Fitting a nanobody to an NFACT RNA-binding domain

A phenylalanine sat in a loop of the target with two lysines close by, offering a binder an aromatic ring edged with positive charge. A second loop carried a pair of aspartates. The target was an NFACT RNA-binding domain-containing protein from a viral metagenome, and the binder was a nanobody. All structures and binding effects described here were predicted by computer, and none was measured at the bench.

Target sequence: MKTLYIDNYTYRIGANAKENDQLIESSDKLDTWFHLDDLPSCHGIINCPIDKLSKQIIYLCAINIKKNSKFKKICNVKVVYTQIENIKKTDKLGEVQLLKKCKTILV

Starting nanobody: QVQLVESGGGLVQAGGSLRLSCAASGITFEIDLMAWYRQDPGKQRALVARITRGGRAFYDDSVKGRFTISRDNAKNTVHLQMNSLKPEDTAVYYCNALFADSDKDYWGQGTQVTVSS

Residues are numbered sequentially along each chain, not by an antibody scheme. At the start, the nanobody surrounded that phenylalanine, F71, with D32 and L33 from its first binding loop, CDR1, and L98 and A100 from CDR3. Its CDR2 met the target's aspartates, D37 and D38, and the stretch from I74 to N76. A script made each mutant from the best design so far, called the parent sequence.

A100V enlarged a CDR3 alanine that rested against the target's P40, K70 and F71. The mutant ranked lower, and its placement on the target was uncertain. Valine branches close to the backbone and may have been too bulky for this spot.

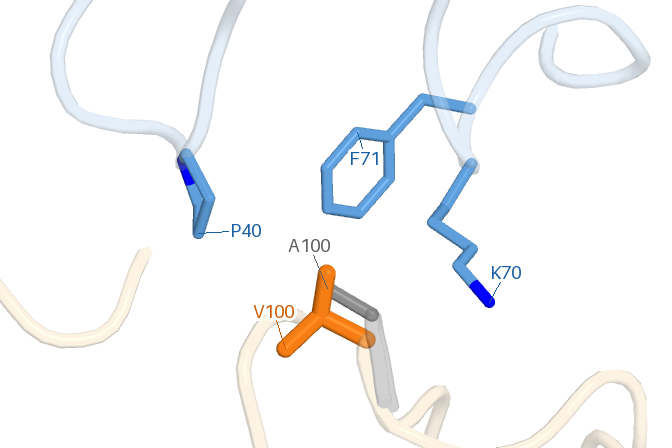
A100V beside target P40, K70 and F71, with the old side chain in gray, the new one in orange and target residues in blue. In every panel, a dashed line is a polar contact in that particular model; a bond that most other predictions lack is treated as absent in the text.

S102G removed the side chain of a CDR3 serine that had no consistent contact with the target. The ranking stayed about level, so the parent sequence was kept. No reliable binding position emerged, and any flexibility added by glycine brought no evident benefit.

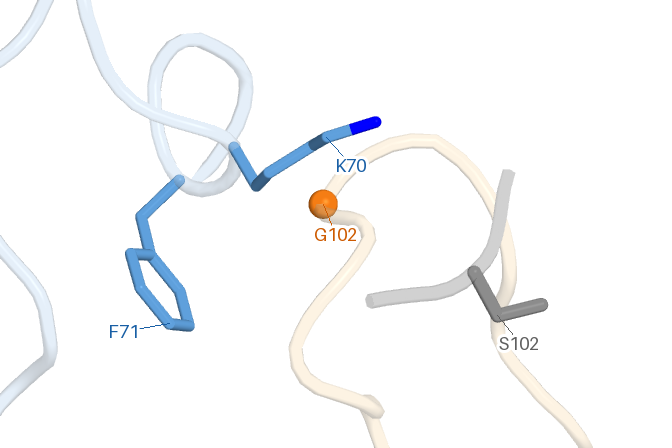
S102G laid onto the parent's pose, with target K70 and F71.

L98Q put a polar amide in place of the CDR3 leucine lying against target F71. The predicted effect was negative, and the complex could not be modelled with confidence. Glutamine was probably a poorer partner for the hydrophobic ring.

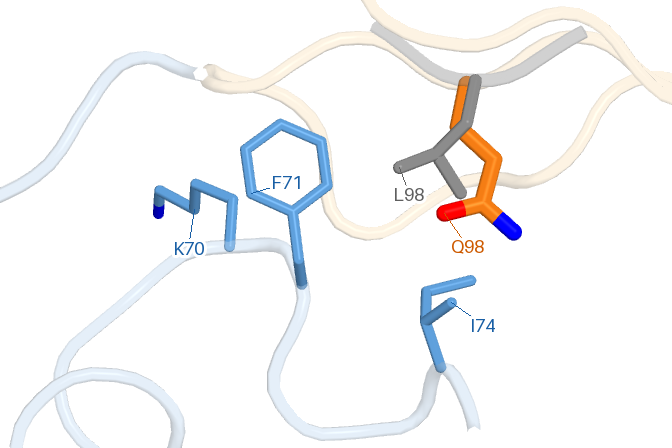
L98Q with target K70, F71 and I74.

In CDR2, T52K replaced a threonine that hydrogen-bonded to target D38 and fitted against both D38 and L39. It was predicted to impair binding, and left no trustworthy pose. A lysine might seem suited to an aspartate, but its long chain may have been unable to reproduce threonine's close fit.

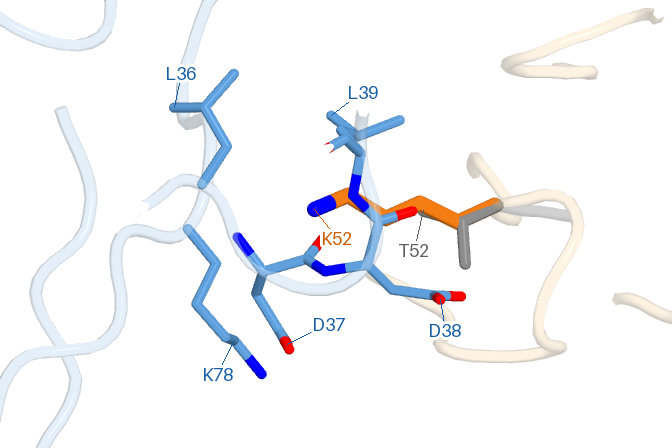
T52K laid onto the parent's pose, with target D37, D38 and L39 among the residues shown.

T52H tried a ring in place of the same threonine, next to target D38 and L39. This mutant ranked worse and also lacked a dependable pose. Together with the lysine result, that suggested limited room at nanobody position 52.

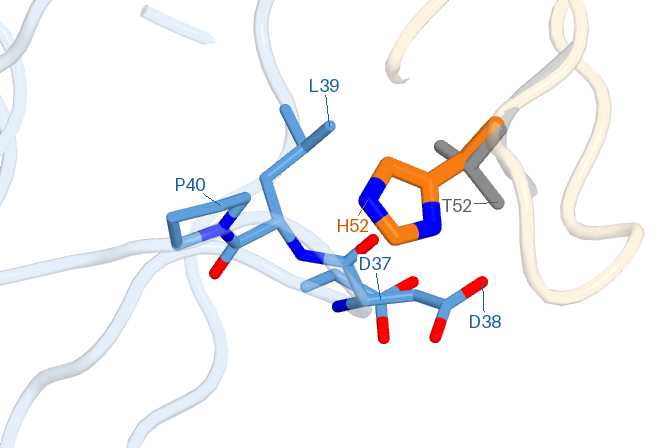
T52H laid onto the parent's pose, with target D37, D38, L39 and P40.

R50K/T52I/F58N changed that threonine along with two other CDR2 residues. The nanobody's R50 had touched target I74 and hydrogen-bonded to the backbone of C75 and N76, while its F58 lay against target N76. The mutant was predicted to bind more weakly, with no clear docking position. Isoleucine lacks threonine's hydroxyl and lysine cannot copy arginine's bonding geometry, but the blame could not be assigned to any one edit.

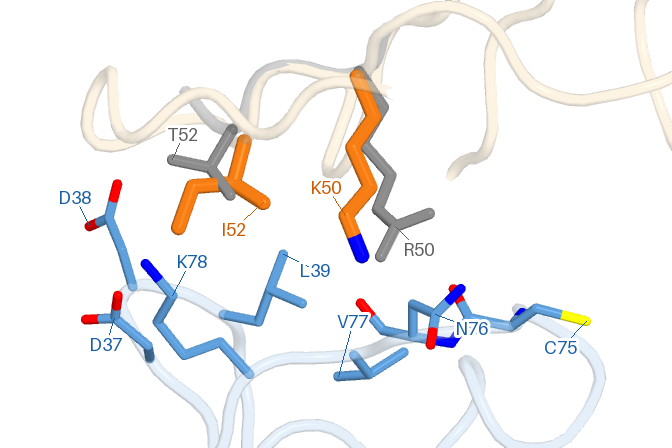
R50K and T52I laid onto the parent's pose, with target D37 to L39 and C75 to K78.

R56S/F58I/F99M combined two CDR2 edits with one in CDR3. The nanobody's R56 had leaned on both target aspartates and formed a salt bridge with D37. Its F58 touched target N76, and its F99 had no regular partner. This mutant ranked far higher and became the parent sequence.

The new S56 hydrogen-bonded to target D37, I58 kept the contact with target N76, and M99 still had no regular partner. The backbone of nanobody A57 gained a hydrogen bond to target K78, while nanobody D32 lost touch with target P40. Smaller side chains on either side of A57 may have let CDR2 settle closer, though no edit was tested alone.

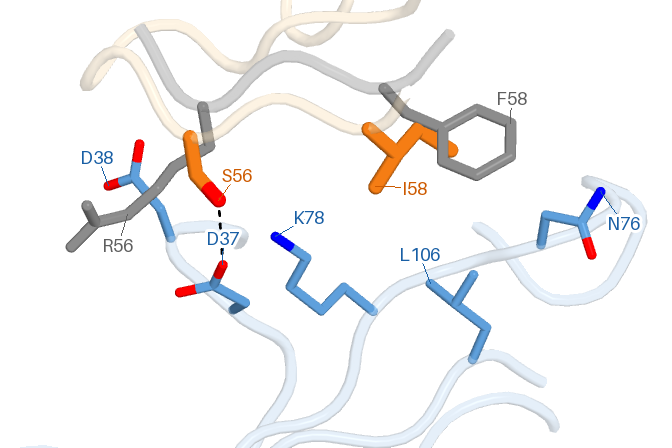
R56S and F58I with target D37, D38, N76, K78 and L106.

L98F gave an aromatic ring to the CDR3 leucine, which in the new parent sequence touched target I74. The edit was predicted to improve binding and was carried forward. Phenylalanine reached target F71 and K73 as well as I74. Nanobody L33 also gained contact with target I74, and nanobody D103 met target K73, hydrogen-bonding through its own backbone. A larger hydrophobic group probably filled this patch better, which also fitted the earlier setback with glutamine.

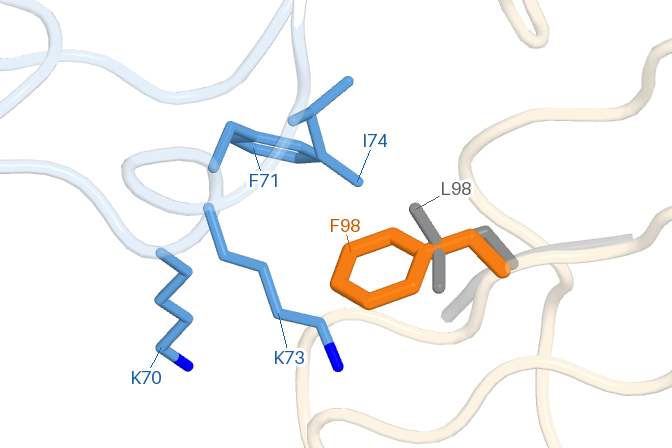
L98F with target K70, F71, K73 and I74.

R50E/G55L/F98W reversed the charge of the arginine bonded to the target's C75 and N76 backbone, replaced a CDR2 glycine that grazed target D38, and enlarged the ring lying on target F71, K73 and I74. The ranking was essentially unchanged, and the parent sequence stayed.

The modelled nanobody, however, sat differently. Its E50 touched target L60, hydrogen-bonded to N64 and formed a salt bridge with K67. Its W98 lay against target Y59 and I63, and its L55 found no lasting contact. The similar rank thus described another interface, and did not show that the original site tolerated these edits.

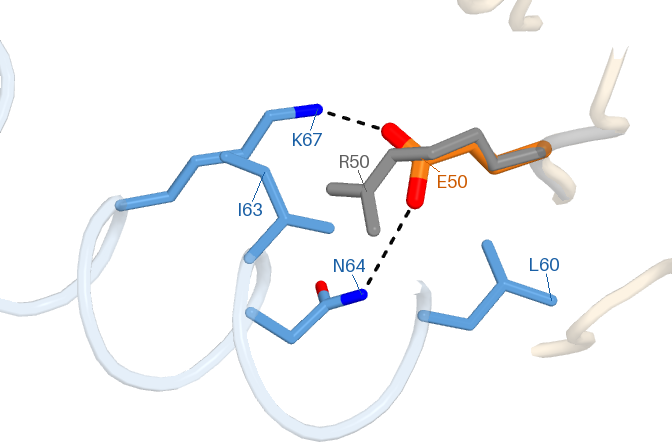
R50E with target L60, I63, N64 and K67, the old binder laid onto the new pose.

I58E introduced a negative charge where the CDR2 isoleucine rested on target N76 and K78. The mutant ranked lower. Glutamate formed a salt bridge with target K78 and touched L106, but the N76 contact disappeared, as did a salt bridge between nanobody D105 and target K73. The new charge pair apparently did not repay those losses.

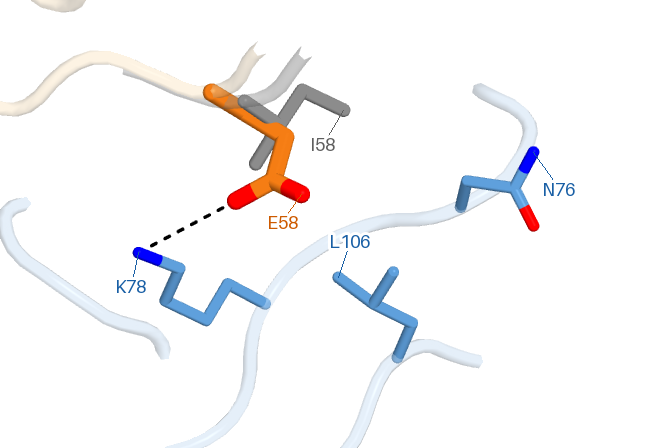
I58E with target N76, K78 and L106.

S56T added a methyl group to the CDR2 serine that hydrogen-bonded to target D37 and touched D38. Weaker binding was predicted. Threonine bonded to D38 instead, and that aspartate lost both its packing with nanobody T52 and its hydrogen bond to the backbone of nanobody G54. The extra branch seemed to unsettle the neighboring contacts.

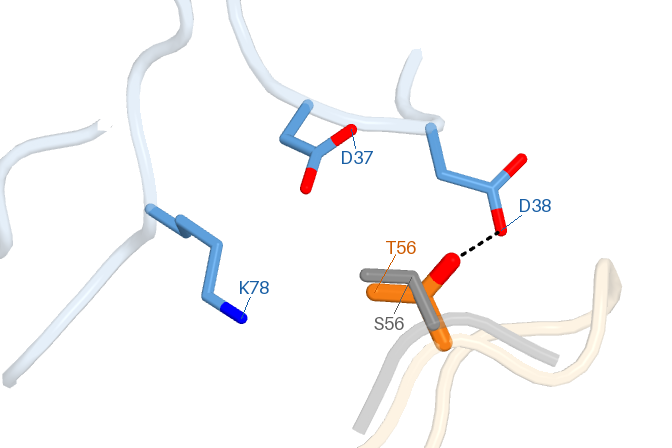
S56T with target D37, D38 and K78.

S102I placed a branched hydrophobic side chain at the CDR3 serine that lacked a stable target partner. The predicted effect was positive, and this mutant became the parent sequence. Isoleucine had no stable partner either, so the contacts did not explain the gain. An influence on loop shape was one possibility.

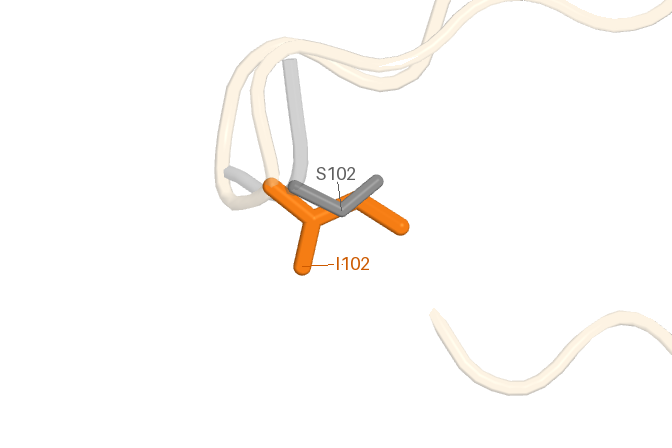
S102I, with no target residue near enough to be drawn.

S56N swapped the serine hydroxyl bonded to target D37 for a longer amide. This edit was predicted to impair binding, even though asparagine kept a hydrogen bond to D37 and also pressed against D38. The contacts gave no clear cause, but alongside threonine the result suggested that a very small side chain fitted best.

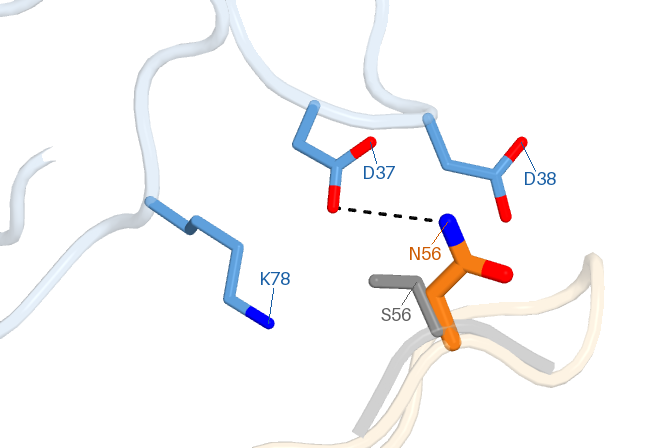
S56N with target D37, D38 and K78.

R50N shortened the CDR2 arginine that hydrogen-bonded to the backbone of target C75 and N76. The mutant ranked far worse. Asparagine only brushed N76, and the nanobody shifted on the target. Although an amide can donate hydrogen bonds, this one probably lacked the reach.

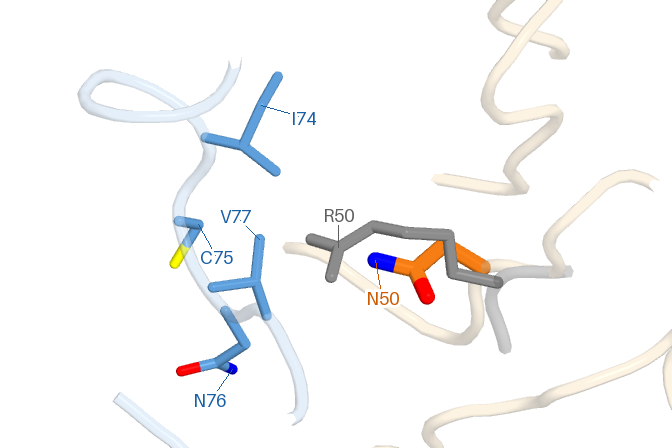
R50N with target I74, C75, N76 and V77.

G54D/F98Q/M99N altered the CDR2 glycine whose backbone bonded to target D38, the CDR3 ring on target F71 and I74, and the adjacent methionine, which had no persistent contact. The predicted effect was strongly negative, and no convincing complex was found. An aspartate may have repelled target D38, and glutamine at nanobody position 98 had already fared poorly alone, but the contributions could not be separated.

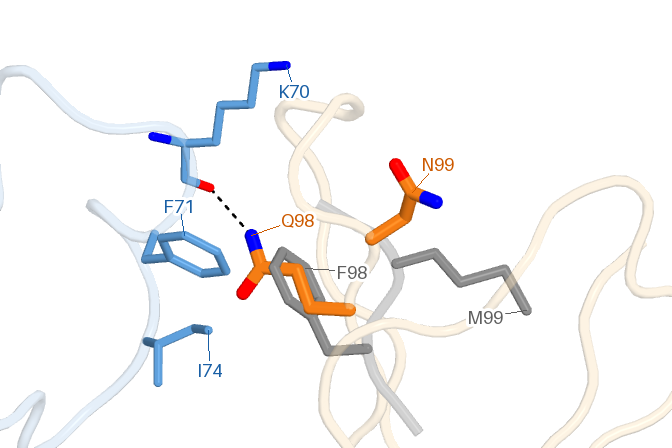
F98Q and M99N with target K70, F71 and I74.

R50Y put an aromatic side chain in place of the arginine holding the target's C75 and N76 backbone. The mutant was predicted to bind far more weakly, and its pose was unresolved. Bulk and a hydroxyl apparently could not replace arginine's long, flexible reach and its spread of hydrogen-bond donors.

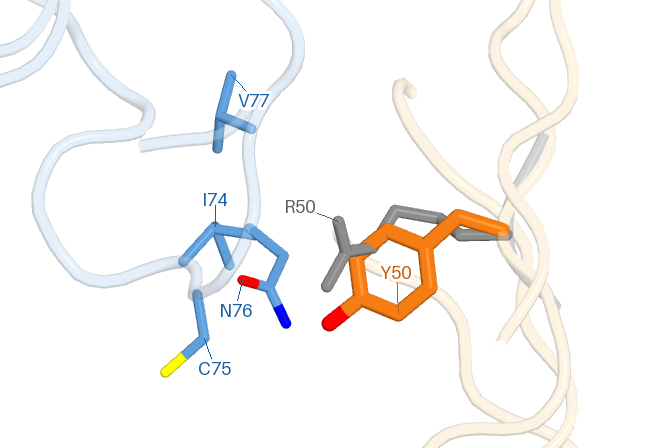
R50Y laid onto the parent's pose, with target I74, C75, N76 and V77.

The best design overall was R56S/F58I/L98F/F99M/S102I. It ranked far higher than the starting nanobody, and its interface was predicted with confidence.

Final nanobody: QVQLVESGGGLVQAGGSLRLSCAASGITFEIDLMAWYRQDPGKQRALVARITRGGSAIYDDSVKGRFTISRDNAKNTVHLQMNSLKPEDTAVYYCNAFMADIDKDYWGQGTQVTVSS

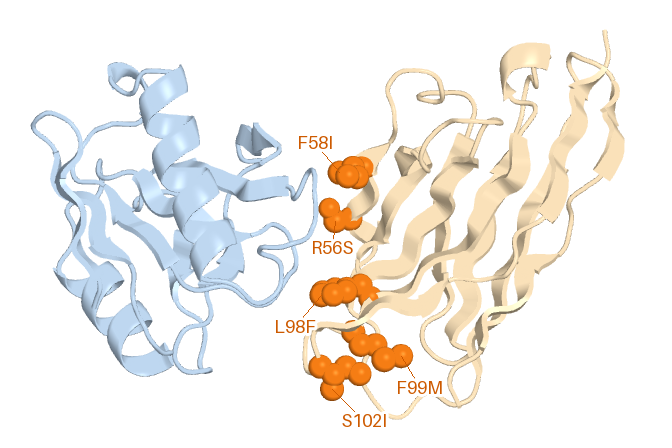
The final complex, with the target in pale blue, the nanobody in pale orange and side chains that differ from the start as orange spheres.

For this target, the predictions favored a hydrophobic cover over F71 and I74, supplied by the nanobody's F98 and L33, with a small alanine at position 100. Glutamine at 98 and valine at 100 were both disfavored. At the rim, nanobody D101 and D103 formed salt bridges with target K70 and K73, respectively, though neither was tested by an edit. Isoleucine was preferred at nanobody position 102 for no visible reason.

In CDR2, the predictions favored arginine at 50 to reach the target's C75 and N76 backbone, and compact residues, T52, G54 and S56, to hydrogen-bond with the target's aspartates. Isoleucine at 58 suited target N76 and K78 better than glutamate did. The changes to avoid were replacing the nanobody's R50, enlarging its T52 or S56, and giving up a close fit merely to set an opposite charge beside a charged target residue.